Substitutions in a nanobody directed at a Rufibacter transcriptional regulator

The target was a putative transcriptional regulator of a viral defense system from Rufibacter, possibly a single domain of the full protein.

Target sequence: MEKFDQILLAVYVQVASLADPGDNPVTIASVQEALELTEQQLSVLLARLTEEGLIKISPIGTPPLLYLTRSGLARVRRKQNQAA

Starting nanobody (VHH), numbered sequentially along the chain: QVQLVESGGGSVQAGGSLRLSCAASGNFSSIKTVGWFRQAPGKEREGVAALFPGAGFPYYADSVKGRFTVSLDNAKNTVYLQMNSLKPEDTALYYCAARETIRVNLLLDPESYEYWGQGTQVTVSA

In silico complex, binder last:
Amino acid sequence: MEKFDQILLAVYVQVASLADPGDNPVTIASVQEALELTEQQLSVLLARLTEEGLIKISPIGTPPLLYLTRSGLARVRRKQNQAA
Amino acid sequence: QVQLVESGGGSVQAGGSLRLSCAASGNFSSIKTVGWFRQAPGKEREGVAALFPGAGFPYYADSVKGRFTVSLDNAKNTVYLQMNSLKPEDTALYYCAARETIRVNLLLDPESYEYWGQGTQVTVSA
């Protein structure tokens, strides 16, 4: 599983049971805990995921909050169907 | 604390099917990942399949992909492993395991799992 998809899955797993997963954020710390990435590696990948429109990072609060976009959610669901 | 009990093992001929069950009791709401592992005689325990109870997302070892299906019945707190097109190399003691962490990069790593069942034997004859 590629690092991009590992990050998206780590977010998805935390919000999938909620009524609207894209409206429910996670902390960056929770994603780091779910992965074996350095802080620097994670920061680079989050910037790329944001640029690709797969996540959104809100500056509100401390620490910043991370959301799956509709495109990010769709990508996780495509991978879930391919794994089945 | 979670207790896991496997069932459904047995003997079948190659090409046959079996369905394993893993009944969970105790505080299942704290569980973030469940998985199936197996150990053949003289070999190390290896990951077979995993999923996340709240999210699904089944994940498989390459050796079983397309043949095995992991699923969860939330009403019964029971994890299933449907095994189709069985081969003699699938012969092993199969374990259910659970953990309170997500750790998406360690889904099939037995050392990352906290709770274990006793195992159920699957034997596939040529």

All structures and changes in binding described here were predicted by computation, and none was measured.

The substitution G56N, in CDR2 of the nanobody, was expected to enhance affinity. Gly56 had only grazed the target's Gln80, whereas Asn56 formed a hydrogen bond to it through the backbone. Nearby, the binder's Pro58 gained a contact with Ala83 of the target. Because the new bond came from the main chain, the benefit may have lain in how the loop sat against this helix more than in the asparagine amide itself. This variant replaced the starting design as the parent.

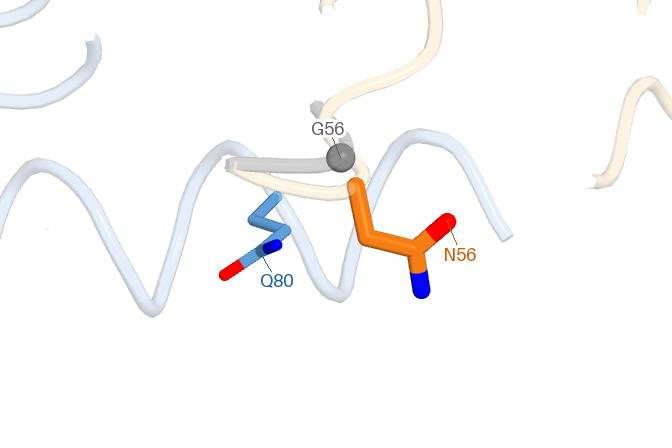
G56N beside the target's Gln80, with the old side chain in gray, the new one in orange and target residues in blue. Dashes in these pictures mark polar contacts in a single prediction; the text goes by what most predictions agree on, which may be fewer bonds.

F52D+R103I gave a much poorer predicted binder, and the parent was kept. Phe52 in CDR2 had rested on the target's Leu9 and Val13, while Arg103 in CDR3 had lightly brushed its Glu33, Ala34 and Glu36. The variant could not be placed on the target with confidence. Burying a carboxylate against aliphatic side chains is costly, and isoleucine removed a positive charge from an acidic neighborhood. Either change could have been responsible.

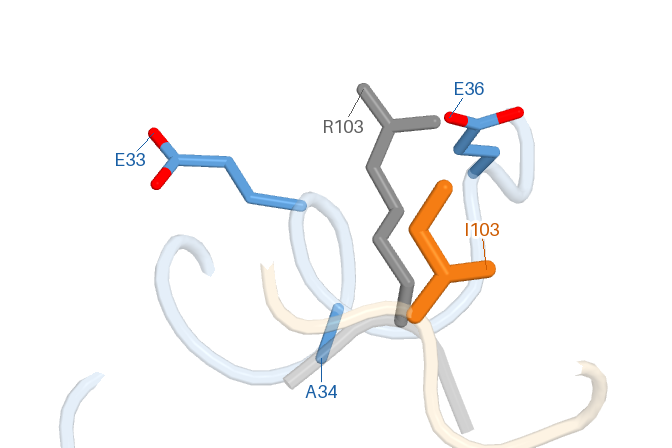
R103I, shown with Glu33, Ala34 and Glu36 of the target.

The pair P58L+N105K was computed to be strongly unfavorable and was discarded. In the parent, Pro58 lay against the target's Ala83, and Asn105 in CDR3 against its Glu36. No reliable binding mode emerged for the variant. A lysine near a glutamate might look attractive, but any such benefit was not enough here. Losing the proline ring could have loosened CDR2, although its effect could not be separated from that of the lysine.

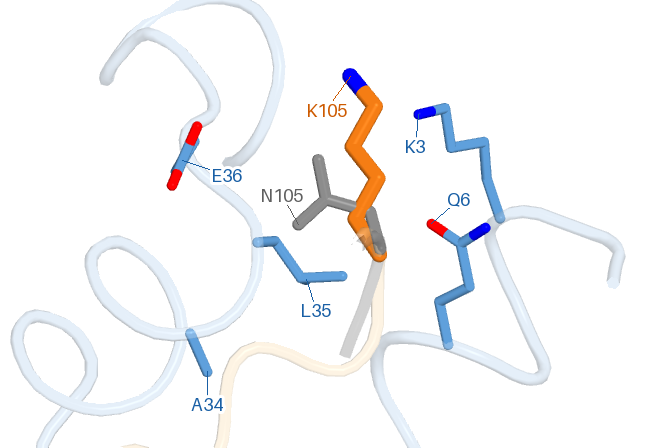
N105K near the target's Lys3, Gln6, Ala34, Leu35 and Glu36.

On its own, F52L was expected to reduce affinity, so it was not adopted at this stage. Leu52 touched the same target residues as Phe52, namely Leu9 and Val13, while the binder's Asn105 lost its contact with the target's Glu36. Leucine preserved the hydrophobic character of the site with a smaller side chain. It may have filled the space less well in this parent, but the local contacts did not explain the decline.

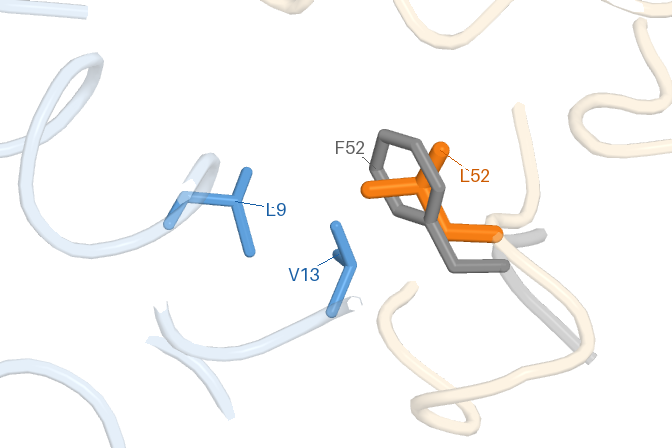
F52L opposite Leu9 and Val13 of the target.

Combining two CDR2 substitutions as F57L+Y59L was expected to reduce affinity sharply, and the parent stood. Phe57 had been nestled among the target's Leu9, Tyr12, Val76, Lys79 and Gln80, and Tyr59 had leaned on its Met1. With both rings removed, the position of the nanobody became uncertain. Phe57 spanned helical segments far apart in the target sequence, a task that plausibly suits a broad, flat ring better than a branched chain. The loss of Tyr59 may also have contributed.

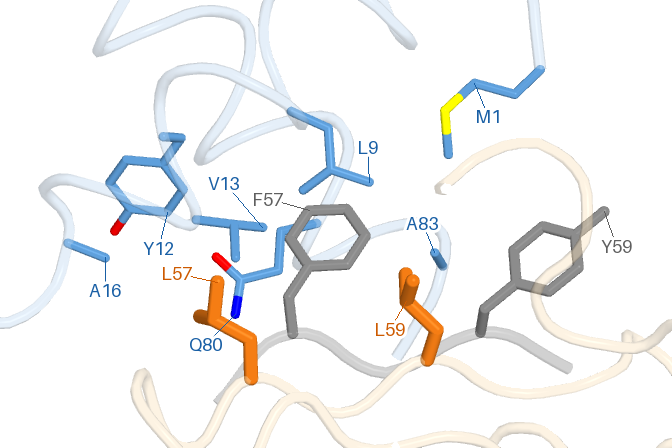
F57L+Y59L, with target residues including Met1, Leu9, Tyr12 and Gln80.

N105D left predicted affinity essentially unchanged and did not displace the parent. Where Asn105 had touched the target's Glu36, Asp105 packed against its Leu35 and brought a negative charge close to that of Glu36. Aspartate has nearly the same shape as asparagine, and the new packing may have roughly offset the electrostatic repulsion.

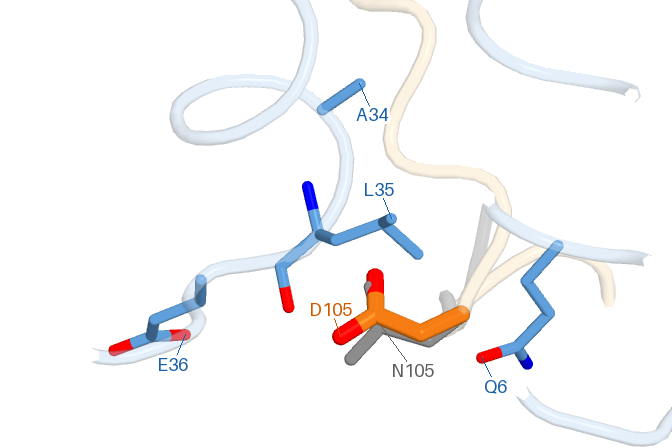
N105D among the target's Gln6, Ala34, Leu35 and Glu36.

The variant A55L+F57E+R103V+N105T, which altered both CDR2 and CDR3, was a far poorer predicted binder and was set aside. The parent's Ala55 had fitted against Tyr12 and Val13 of the target, with a backbone hydrogen bond to its Gln80. The substitutions also removed the Phe57 ring and the side chains of Arg103 and Asn105, both near the target's Glu36. No dependable complex was predicted. A charged glutamate in the largely nonpolar site of Phe57 was a likely liability, as was extra bulk at position 55, but no single substitution could be blamed.

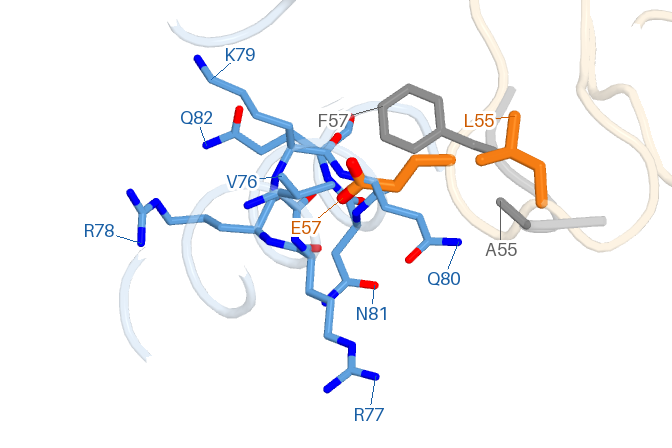
F57E and A55L, with the variant laid onto the parent's pose beside target residues Val76 through Gln82.

For F52P, the computed effect was highly unfavorable, and Phe52 was retained. The contacts with the target's Leu9 and Val13 gave way to an uncertain binding mode. Proline is nonpolar, but it has a short reach, restricts the backbone and lacks an amide hydrogen. It probably failed to cover this patch and may also have distorted the start of CDR2.

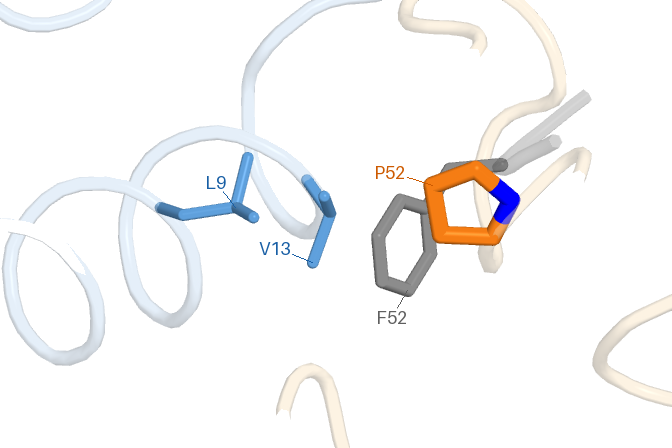
F52P, shown with the target's Leu9 and Val13.

P58K was expected to cause a large drop in affinity and was likewise dropped. Pro58 had made only a modest contact, with the target's Ala83, yet without it the nanobody had no well-defined placement. Together with the earlier variant containing P58L, this suggested a structural role. The rigid proline may have held the neighboring Phe57 in position, which neither a flexible lysine nor a leucine would be likely to do.

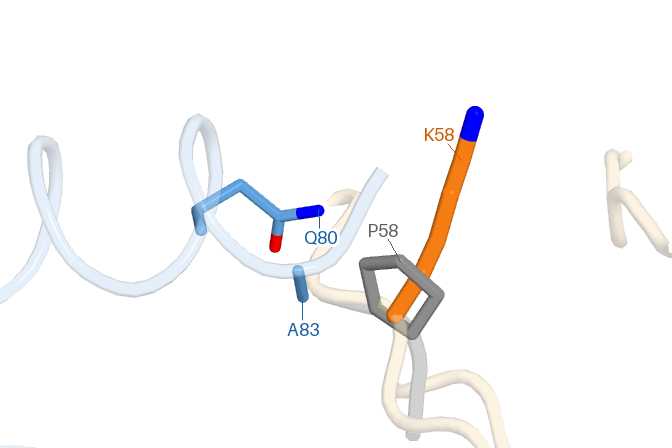
P58K next to Gln80 and Ala83 of the target.

With F57M, the nanobody became a much poorer predicted binder, so the parent remained. No trustworthy arrangement replaced the packing of Phe57 on the target's Leu9, Tyr12, Val76, Lys79 and Gln80. Methionine is hydrophobic and fairly large, but it is also narrow and flexible. This single substitution implied that hydrophobicity alone was insufficient and that the shape of the ring mattered.

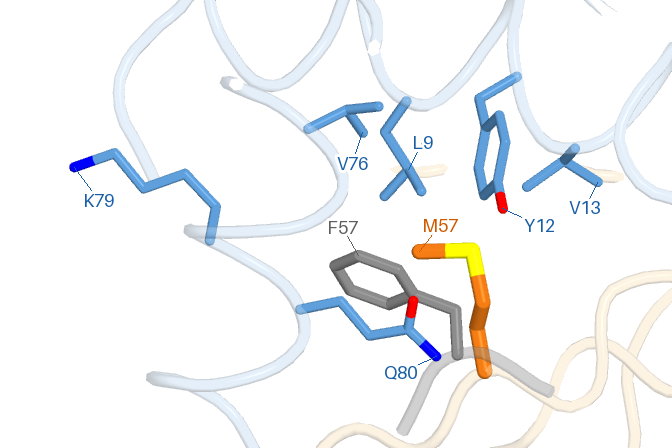
F57M amid the target's Leu9, Tyr12, Val13, Val76, Lys79 and Gln80.

G54D+N105D was computed to be favorable and became the new parent. In CDR2, Gly54 had skimmed the target's Ala16 and Ser17, and Asp54 did the same while just reaching its Val13. Asp105 again packed on the target's Leu35, and this time it also formed a hydrogen bond to the backbone of Glu36, despite the nearby like charge. Since N105D alone had been neutral in the same parent, the gain appeared to need Asp54, either by itself or in concert with Asp105. The faint contacts of Asp54 did not reveal why.

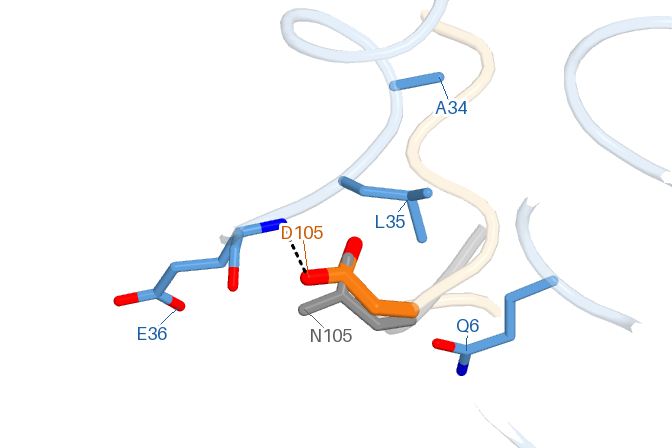
The N105D substitution of this variant, with the target's Gln6, Ala34, Leu35 and Glu36.

Taken together, F52L+I102L+D109E+E114A yielded a better predicted binder, and all four substitutions were carried forward. Leu52 kept the contacts of Phe52 with the target's Leu9 and Val13, and Leu102 in CDR3 kept those of Ile102 with its Val13 and Ala34. Binder positions 109 and 114 made no persistent contact with the target before or after. The binder's Arg103 gained packing against the target's Glu36. The two leucines, both touching Val13, may have fitted well together, but the credit could not be assigned. F52L had been unfavorable alone in an earlier parent, so either its cost depended on its surroundings or the other substitutions outweighed it.

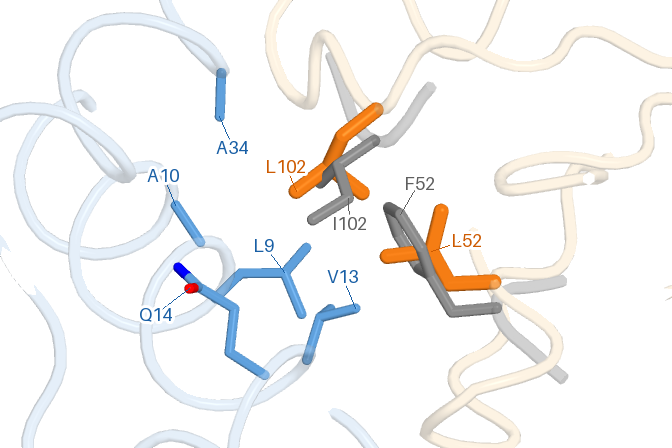
I102L and F52L, shown with Leu9, Ala10, Val13, Gln14 and Ala34 of the target.

Introducing F57Q was expected to reduce affinity greatly, and the variant was not kept. Phe57 still occupied its site among the target's Leu9, Tyr12, Val76, Lys79 and Gln80 in the parent, whereas the glutamine variant had no convincing docked position. A flexible chain ending in a polar amide presumably made a poor substitute for the ring against leucine and valine.

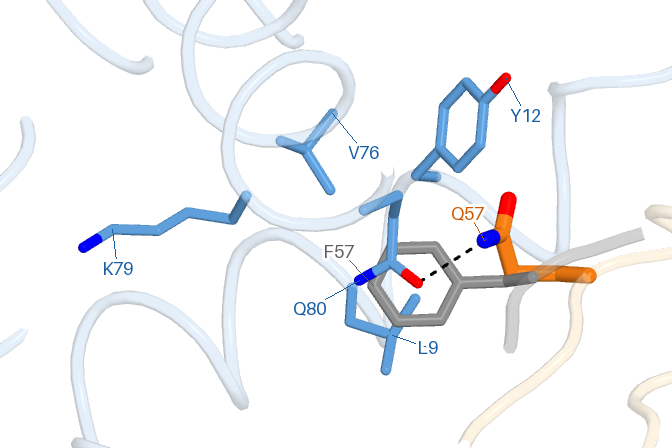
F57Q surrounded by the target's Leu9, Tyr12, Val76, Lys79 and Gln80.

Two conservative substitutions, F57Y+D105E, were computed to be markedly unfavorable, leaving the parent in place. Tyr57 still packed on the target's Leu9, Val76 and Gln80 but no longer on Tyr12 or Lys79. Glu105 reproduced the interactions of Asp105, including the hydrogen bond to the backbone of the target's Glu36, while the binder's Val104 lost touch with the target's Ala10. The added hydroxyl may have been hard to accommodate, or the longer acidic side chain may have nudged CDR3.

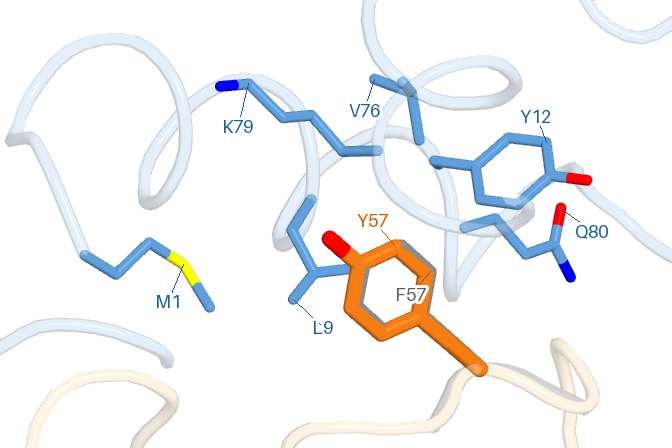
F57Y with the target's Met1, Leu9, Tyr12, Val76, Lys79 and Gln80.

A55W+V104F enlarged a small residue in each loop and produced a far poorer predicted binder, which was rejected. Compared with Ala55, Trp55 lost the target's Tyr12 and the backbone bond to Gln80, lying instead on Val13 and Gln14. Val104 had fitted among the target's Gln6, Leu9, Ala10 and Leu35. Phe104 gave up Gln6 and Leu35 for Val13 and Ala34, although the main-chain hydrogen bond with Ala34 survived.

The whole nanobody also shifted. Its Phe57 moved away from the target's Val76 toward Val13 and Ala16, its Tyr59 took over from Leu52 on the target's Leu9, and its Asn56 lost the bond to Gln80. One or both of the large rings probably pushed the binder out of a close fit, and the new contacts did not compensate.

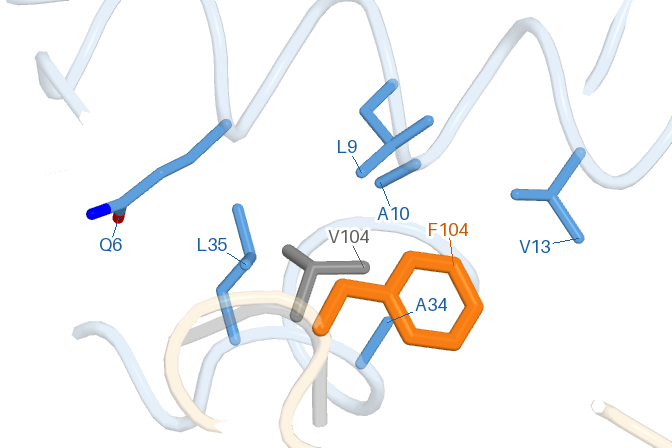
V104F among Gln6, Leu9, Ala10, Val13, Ala34 and Leu35 of the target.

R99T, near the base of CDR3, was expected to enhance affinity, and this variant became the parent. Neither Arg99 nor Thr99 made a lasting contact with the target. Elsewhere, the binder's Pro58 gained packing on the target's Gln80, while its Arg103 lost packing on Glu36. These small shifts did not account for the improvement, which may have come indirectly from a change in the shape or charge of the loop.

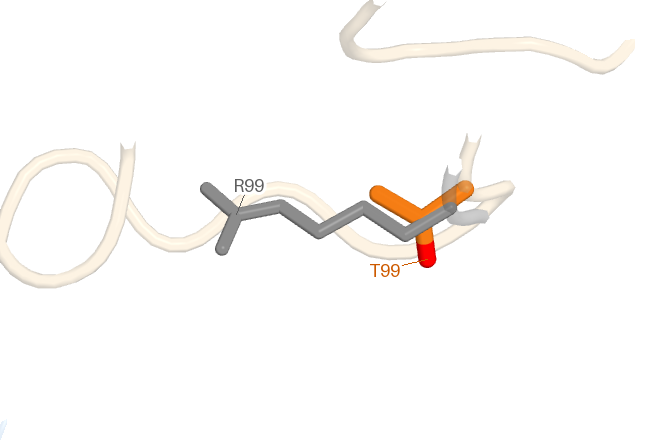
R99T, with no target residue close enough to be drawn.

The combination N56G+F57Y was computed to be very unfavorable, and the parent was retained. Gly56 kept the backbone hydrogen bond to the target's Gln80, showing that the bond did not require asparagine. Tyr57 touched the same target residues as Phe57 did in this parent: Leu9, Val76, Lys79 and Gln80. The contacts therefore offered no explanation. Glycine reversed an earlier favorable substitution and may have loosened the loop, while tyrosine had already appeared in another much poorer predicted binder. Both were suspect, but F57Y was never examined alone.

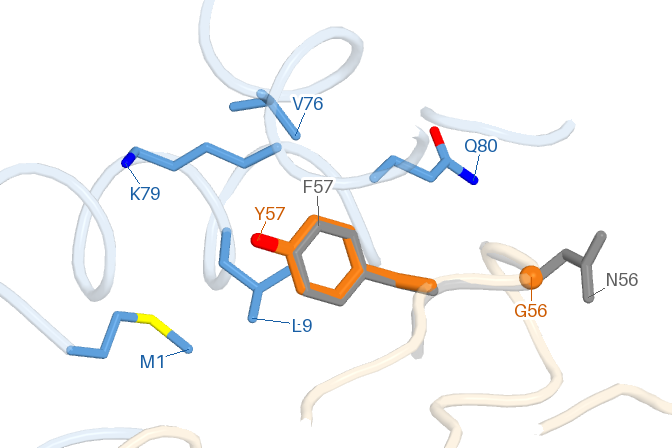
F57Y and N56G near the target's Met1, Leu9, Val76, Lys79 and Gln80.

The best design overall carried F52L+G54D+G56N+R99T+I102L+N105D+D109E+E114A. It was a far better predicted binder than the starting nanobody, and its interface was modelled with confidence.

Final sequence: QVQLVESGGGSVQAGGSLRLSCAASGNFSSIKTVGWFRQAPGKEREGVAALLPDANFPYYADSVKGRFTVSLDNAKNTVYLQMNSLKPEDTALYYCAATETLRVDLLLEPESYAYWGQGTQVTVSA

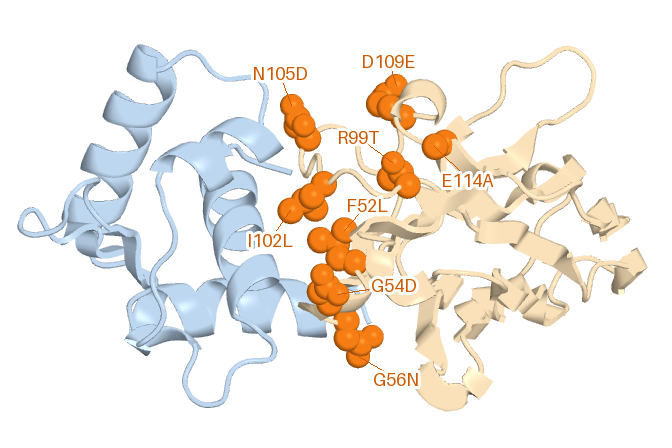
The final complex, with the target in pale blue, the binder in pale orange and side chains that differ from the start as orange spheres.

The predictions favored a binder that covered the target's hydrophobic Leu9 and Val13 from both CDR2 and CDR3. The clearest preference was for phenylalanine at binder position 57, bridging the target's Leu9 to Val76, Lys79 and Gln80, followed by proline at 58. Position 52 suited phenylalanine or, in the right company, leucine, and position 102 accepted leucine or isoleucine. Compact Ala55 and Val104 fitted closely against the target's helices. Backbone hydrogen bonds, from Ala55 and Asn56 to the target's Gln80 and between Val104 and its Ala34, secured the two loops.

At the edges, the best design placed Tyr59 on the target's Met1 and the framework residue Tyr60 on its Ala83. Arg103 formed a salt bridge with the target's Glu36 in the final model, while Asp105 bonded to that residue's backbone. The predictions also favored Asp54 alongside Asp105, and threonine at the noncontacting position 99. They argued against replacing Phe57 or Pro58, putting proline at 52 and, on the evidence of combined substitutions only, placing a charge at 52 or bulky rings at 55 and 104.